Mutating a nanobody against a Pseudomonas DUF2591 protein

The target, a DUF2591 domain-containing protein from Pseudomonas: MSHLVSVRTEDLAGPALVWAIETIEGAAPPSAGQLQLAFCAAPADDAQCERLITKYSVWVEPGHRADWVADTKRDPFQRVHGETRAIAVCRAVLAKAIGKTCSVPAELV

The starting nanobody, numbered sequentially rather than by an antibody scheme: QLQLVESGGGLVQAGGSMRLSCAASRNIRINIMGWHRQAPGKQRELVAKIINEFIFYADSVKGRFTISRDNTKNTVYLQMNSLKVEDTAVYYCAALDPKEFQWYWGQGTQVTVSS

Predicted complex (target, then binder):
């Protein structure tokens, strides 16, 4: 039986980030085992990322540390960072939709 | 366990209106709620969803249906106007429990639109 752990939404990464975004956007989240076996896919492909940007009015731009920054409707209090554009976008969407923390299966952290 | 109680379904003539309600059983803030429907022989499909201040509609219902919520009661509504026979379906309420991060579904309410 999977145990849930609380993670800051701005810190979601890898399989946990994929699981979280698919929970709110998909029909069902992938299983934790599938995510651990699948090689590190981005949390969203380009088409999915553009859909999220439009759907949630995401503002995303390159950061000054070769990373990316994003927020919804240019709200600096919701600003998040990501190593890739997709990571930043997904984190911004999750921060807006569910708030500062997310419960994820422990095996994905 | 989050429980969702739907009400408001029934029989209505084409061109008519109907309002569905869905109340959540727990006194917790729920940011993500919505309505899906399943017509006979078809897959369940999204009708409308509220995610915080964002509202999304299926193309087939835009301009005719309105989703709204009562922030004081954890209740979501679906106002259905200009109903068509093709809107006949079982309508399901859905909500994401923020603590468990898990979707919960109502039992569904039948909406039948007769010509």
């Amino acid at each position: 039986m999977s145990h849930l752990v609380s993670v800051r939404t701005e810190d979601l990464a890898g399989p946990a980030l994929v699981w979280a975004i698919e929970t709110i956007e998909g029909a069902a989240p992938p299983s934790a085992g599938q995510l651990q076996l699948a090689f590190c896919a981005a949390p969203a492909d380009d088409a999915q990322c553009e859909r999220l940007i439009t759907k949630y009015s995401v503002w995303v731009e390159p950061g000054h540390r070769a990373d990316w920054v994003a927020d919804t409707k240019r709200d600096p209090f919701q600003r998040v960072h990501g190593e890739t554009r997709a990571i930043a976008v997904c984190r911004a969407v999750l921060a807006k939709a569910i708030g500062k923390t997310c419960s994820v299966p422990a095996e994905l952290v | 366990q989050l429980q969702l109680v739907e009400s408001g379904g029934g029989l209505v003539q084409a061109g008519g209106s109907m309002r569905l309600s869905c109340a959540a059983s727990r006194n917790i803030r729920i940011n993500i709620m919505g309505w899906h429907r399943q017509a006979p022989g078809k897959q369940r499909e999204l009708v409308a969803k509220i995610i915080n201040e964002f509202i999304f509609y299926a193309d087939s219902v835009k301009g005719r249906f309105t989703i709204s919520r009562d922030n004081t009661k954890n209740t979501v509504y679906l106002q259905m106007n200009s109903l068509k026979v093709e809107d006949t379906a079982v309508y399901y309420c859905a909500a994401l429990d923020p603590k468990e991060f898990q979707w919960y579904w109502g039992q569904g309410t039948q909406v039948t639109v007769s010509s």

However plausible they look, the structures and binding effects described here are computed, not measured.

1. Q: Binder F101, in CDR3, lies against target W19, A20, T23, I24, I98 and C102. Would dropping F101→R from the panel mean missing a better predicted binder?

A: No, drop it; predicted binding declines sharply. The variant cannot be placed reliably on the target. This patch is largely hydrophobic, and probably offers little to compensate for burying arginine's charge.

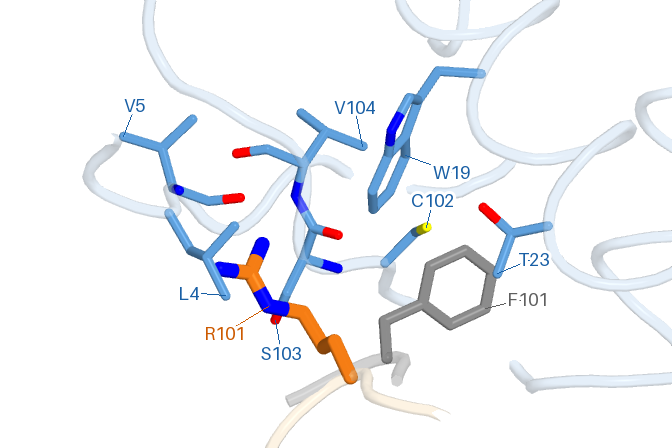
F101→R laid onto the parent's pose near target W19, T23 and C102, with the old side chain gray, the new one orange and target residues blue. Only one of the repeated predictions is pictured each time, with dashes for its possible hydrogen bonds; the discussion ignores those that don't recur across predictions.

2. Q: In CDR2, binder F54 rests on target Y56 and K96. How would you categorise F54→I in the predictions: affinity-enhancing, affinity-reducing or affinity-neutral?

A: Affinity-reducing, as computed, so F54 stays. No dependable pose emerges. Isoleucine is also hydrophobic, which suggests that shape matters: a flat ring may cover the tyrosine and the lysine's carbon chain better than a branched group.

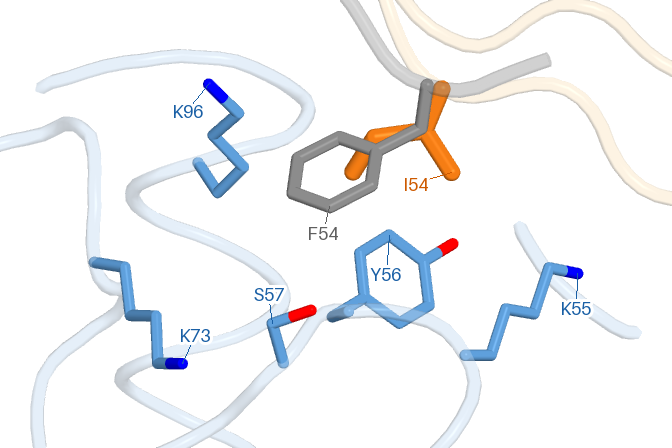
F54→I beside target K55, Y56, K73 and K96.

3. Q: Binder K49, in CDR2, only grazes target I24. Does K49→W make this a better predicted binder?

A: No, it is predicted to be a far worse one, and lysine stays. Where the variant would sit is uncertain. A residue with little contact can still have little room, and the rigid indole may crowd the target or the neighbouring binder loops.

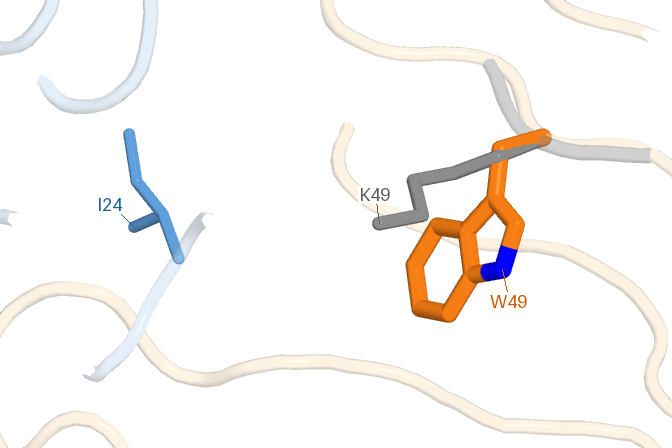
K49→W laid onto the parent's pose, next to target I24.

4. Q: Binder N52, in CDR2, hydrogen-bonds to the backbone of target K96. Is the modelled effect of N52→S on affinity positive, negative or null?

A: Positive in the model, and S52 enters the parent sequence. Serine rests against target K96 without that hydrogen bond. Meanwhile, binder N31 gains a hydrogen bond to the backbone of target A97, and binder I32 meets target I24. The benefit may come from letting CDR1 settle against the target.

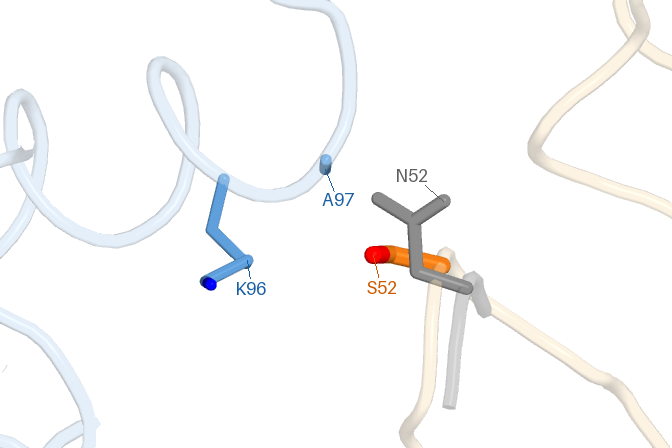
N52→S with target K96 and A97.

5. Q: Binder F56, in CDR2, leans on target K55 and Y56. Say we engineer F56→G into the binder. Gain, loss or no real change in predicted binding?

A: A large predicted loss, so F56 is retained. The modelled complex is too uncertain to read. Glycine removes the whole side chain, presumably giving up the ring's packing and perhaps loosening the backbone too.

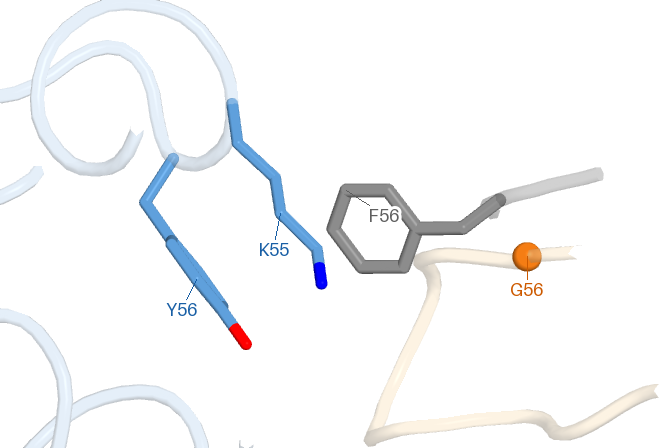
F56→G alongside target K55 and Y56.

6. Q: Binder I32, in CDR1, touches target I24. Is the I32→M variant expected to bind worse than the parent sequence?

A: Yes, it is expected to bind far worse, and is set aside. It has no trustworthy pose. One possibility is that compact, branched isoleucine supports the loop and its hydrophobic contact in a way that flexible methionine cannot.

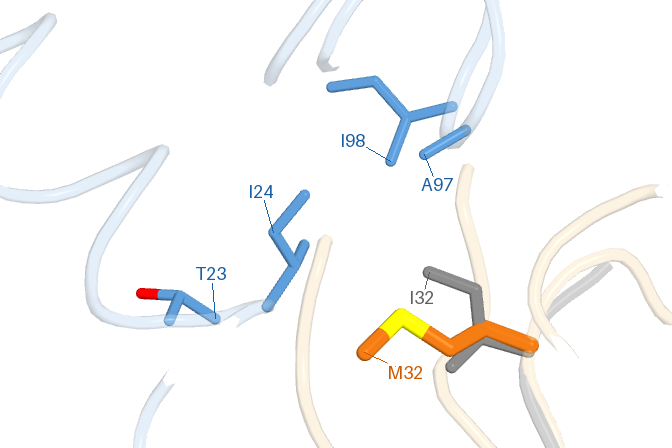
I32→M among target T23, I24, A97 and I98.

7. Q: Binder F101 now contacts target W19, A20, T23, I24, I98, C102 and S103. Suppose I leave F101→M off the panel. Do I miss a better predicted binder?

A: Yes, keep it; it is predicted to bind better, and M101 joins S52 in the parent sequence. Methionine holds all those contacts except target I24. It is nonpolar, unlike arginine, and may follow the contours of this patch more comfortably than a rigid ring.

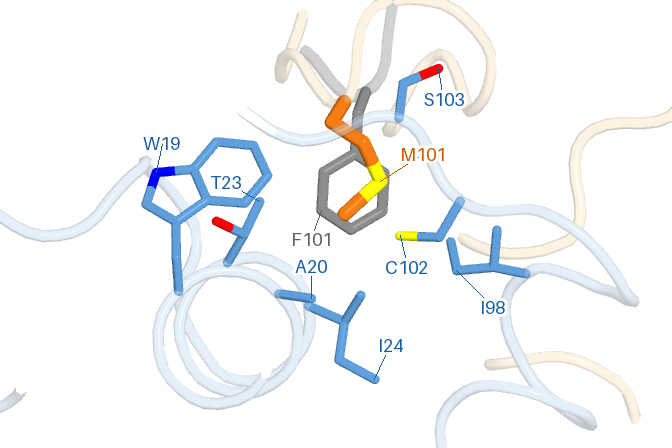
F101→M with target W19, A20, T23, I24, I98 and C102.

8. Q: Binder M101 nestles against target W19, A20, T23, I98, C102 and S103. Which predicted category fits M101→V: affinity-enhancing, affinity-reducing or affinity-neutral?

A: Strongly affinity-reducing in the prediction, so methionine remains. No convincing bound arrangement is found. Valine is probably too short to reach across the patch, which would mean this position needs length as well as hydrophobicity.

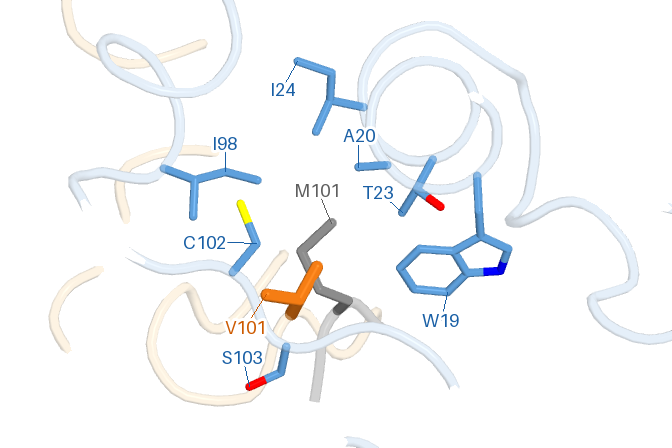
M101→V facing target W19, T23, I98 and C102.

9. Q: Binder I51, in CDR2, sits against target Y56 and A97. Does I51→V make the nanobody a better binder in the model?

A: Yes, modelled binding improves, and V51 is carried forward with S52 and M101. Valine touches the same target residues, so the contacts do not explain the gain. Trimming one carbon may ease a tight fit while preserving the nonpolar surface.

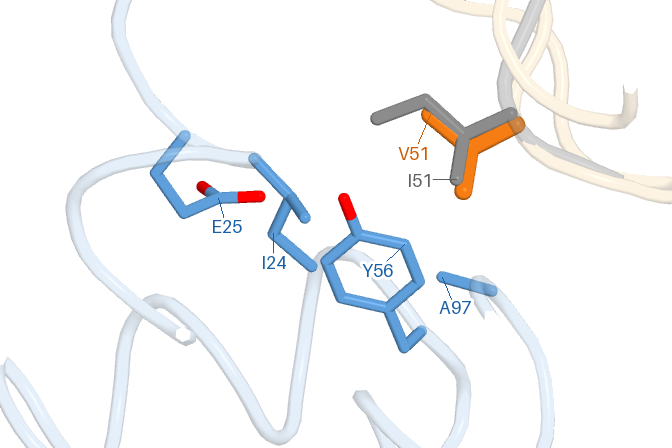
I51→V near target I24, E25, Y56 and A97.

10. Q: Binder L96, in CDR3, lightly brushes target T23, I24 and I98. Is the computed effect of L96→N on affinity positive, negative or null?

A: The computed effect is strongly negative, and leucine stays. Asparagine skims only target T23. Binder K49 gains a salt bridge to target E25 but approaches the like charge of target K55. Binder P98 meets target I98, while binder E53 stops packing against target K73. A polar amide may be costly in these hydrophobic surroundings, or leucine may help shape CDR3.

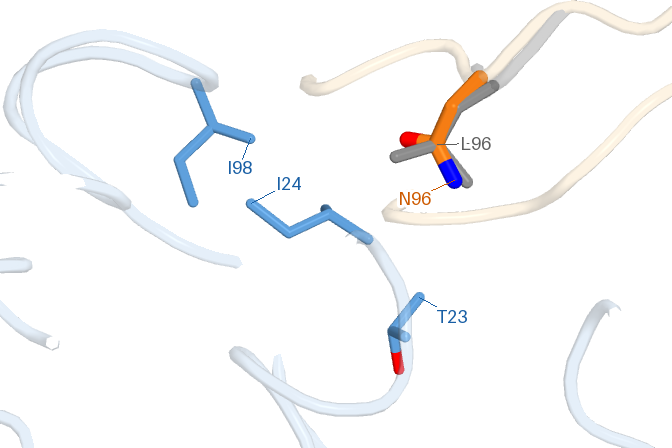
L96→N with target T23, I24 and I98.

11. Q: In the current parent sequence, binder K49 hydrogen-bonds to the backbone of target I24. Say we introduce K49→N. Does predicted binding show a gain, a loss or no real change?

A: No real change is predicted, and the parent sequence stands. Asparagine makes no lasting target contact, while binder E53 gains packing against target K96. The lysine's hydrogen bond seems dispensable, so tryptophan's trouble here is more likely its bulk.

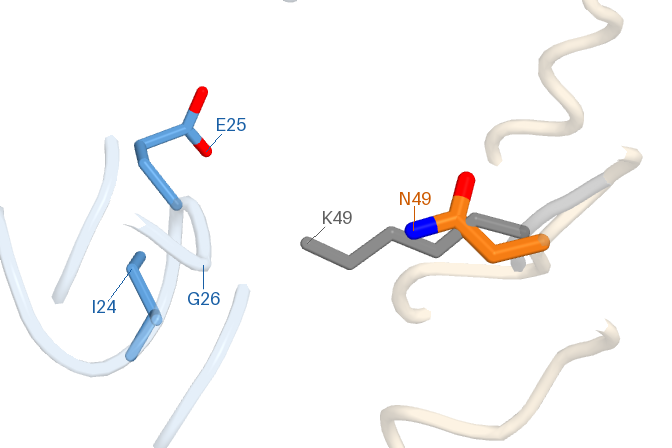
K49→N beside target I24, E25 and G26.

12. Q: Binder N31, in CDR1, hydrogen-bonds to the backbone of target A97. Is the N31→Y variant predicted to be worse at binding than the parent sequence?

A: No, the predictions are comparable, and N31 is kept. Tyrosine finds no stable partner on the target. Binder L96 and P98 gain contact with target I24 and I98, respectively, and binder E53 loses its packing against target K73. These adjustments may offset the missing hydrogen bond, or that bond may contribute little.

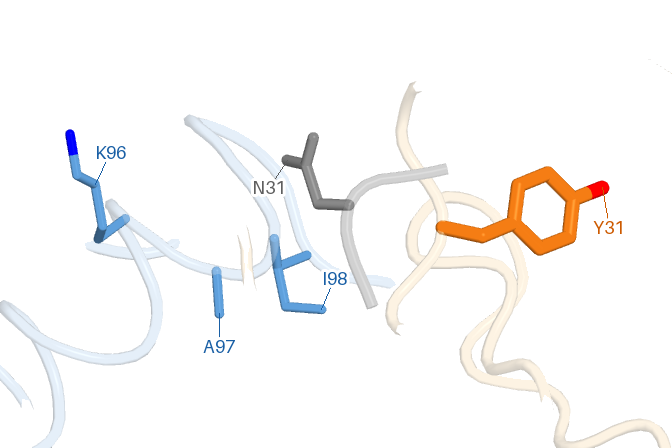
N31→Y near target K96, A97 and I98.

13. Q: Binder V51 contacts target Y56 and A97. If I strike V51→Q from the panel, am I passing up a better predicted binder?

A: No, drop it; predicted binding falls steeply. Glutamine hydrogen-bonds to target K55 and Y56, and the nanobody shifts. Binder L46, F54 and L96 gain contact with target A27, K55 and I24, respectively. However, binder N31 loses its hydrogen bond to target A97, and binder S52 and E53 lose their packing against target K96 and K73. The longer, polar side chain probably disrupts a snug nonpolar fit, at a cost its hydrogen bonds cannot repay.

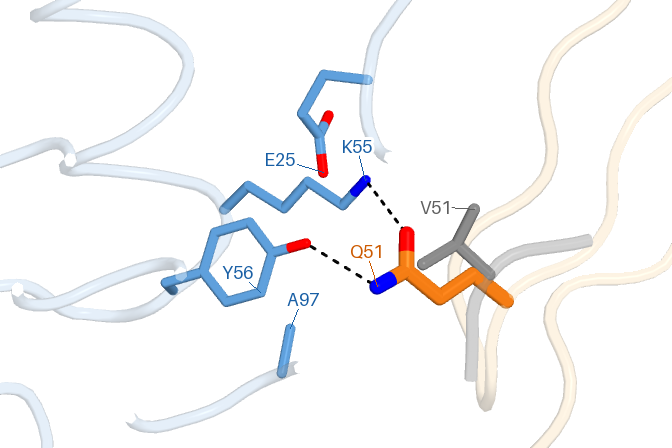
V51→Q, with the parent binder laid onto the variant's pose, near target E25, K55, Y56 and A97.

14. Q: Binder I32 still rests on target I24, now with V51 and M101 in the parent sequence. Is I32→M in this setting predicted to be affinity-enhancing, affinity-reducing or affinity-neutral?

A: Affinity-reducing in the prediction, though less severely than before, and I32 stays. This time methionine can be placed, and it also touches target I24. The contacts alone do not account for the decline, but both results fit a preference for isoleucine's shape.

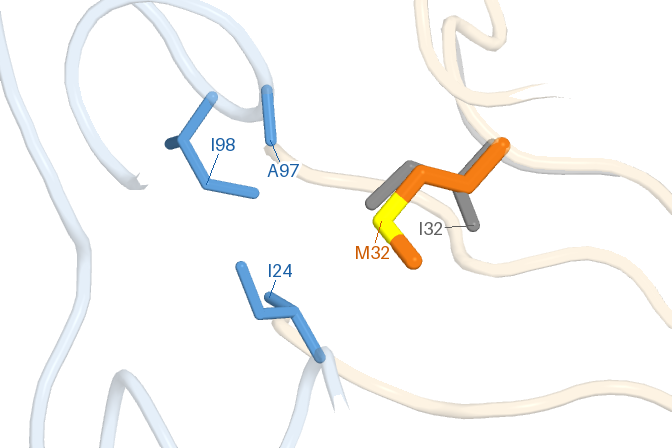
I32→M beside target I24, A97 and I98.

15. Q: Binder M101 still touches target W19, A20, T23, I98, C102 and S103. With binder V51 in place, does M101→V make a better predicted binder?

A: No, a far worse one by prediction, so M101 is retained. Again the pose is unresolved. The same result in two backgrounds supports the idea that short, branched valine cannot fill this site.

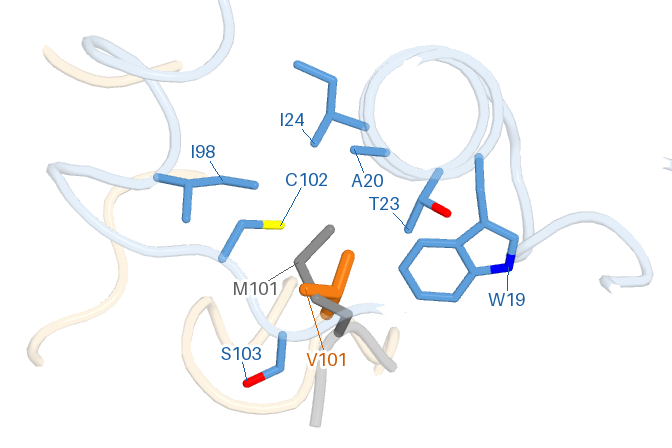
M101→V among target W19, A20, T23, I98, C102 and S103.

16. Q: Binder S52 lies against target K96. Is the expected effect of S52→R on affinity positive, negative or null?

A: Essentially null, as predicted, and serine stays. Arginine lies along target K96 and hydrogen-bonds to its backbone, but brings two positive charges close together. Binder E53 gains packing against target K96 while losing both its packing and its salt bridge with target K73. The gains and costs plausibly cancel.

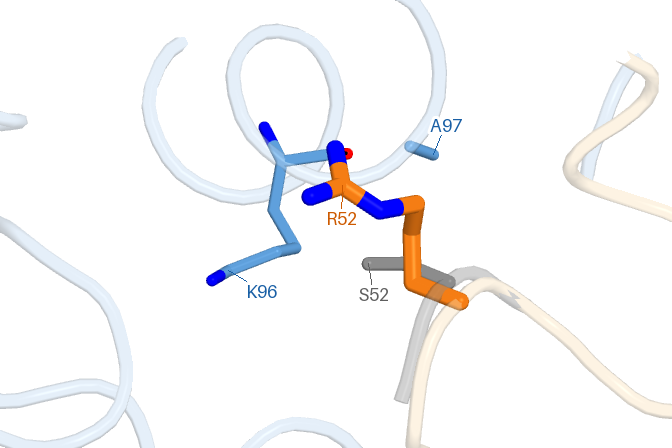
S52→R with target K96 and A97.

The best design overall carries I51→V + N52→S + F101→M. It is predicted to bind far better than the starting nanobody, and its interface is modelled with confidence.

Its sequence: QLQLVESGGGLVQAGGSMRLSCAASRNIRINIMGWHRQAPGKQRELVAKIVSEFIFYADSVKGRFTISRDNTKNTVYLQMNSLKVEDTAVYYCAALDPKEMQWYWGQGTQVTVSS

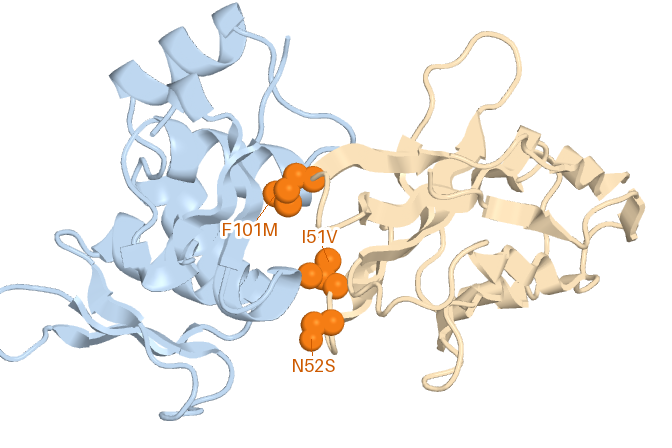
The whole final complex, with the target pale blue, the binder pale orange and the side chains that differ from the start as orange spheres.

So what does this target want from a binder? The predictions favor well-fitted nonpolar side chains in two areas. In the first, binder position 101 covers the patch around target W19, A20, T23, I98 and C102, where methionine does better than phenylalanine. Nearby, binder I32 is preferred to methionine, and binder L96 to asparagine despite its light contact. In the second, CDR2 meets target K55, Y56, K96 and A97, with a compact valine favored at binder position 51 and aromatic rings at 54 and 56.

The binder's polar positions look more forgiving. Serine is favored over asparagine at 52, with arginine about level with serine, and the hydrogen bonds from N31 and K49 can each be given up with little predicted effect. The final model also has salt bridges from binder E53 to target K73 and K96, hydrogen bonds from binder K99 and W103 to target S103 and T23, respectively, and binder framework residue W105 against target A27, though no variant tests these positions.

The predictions argue against arginine or a short branched side chain at binder position 101, polar amides at 51 and 96, tryptophan's bulk at 49, and removing either CDR2 ring. Throughout, they favor preserving the hydrophobic fit over adding a hydrogen bond or salt bridge at its expense.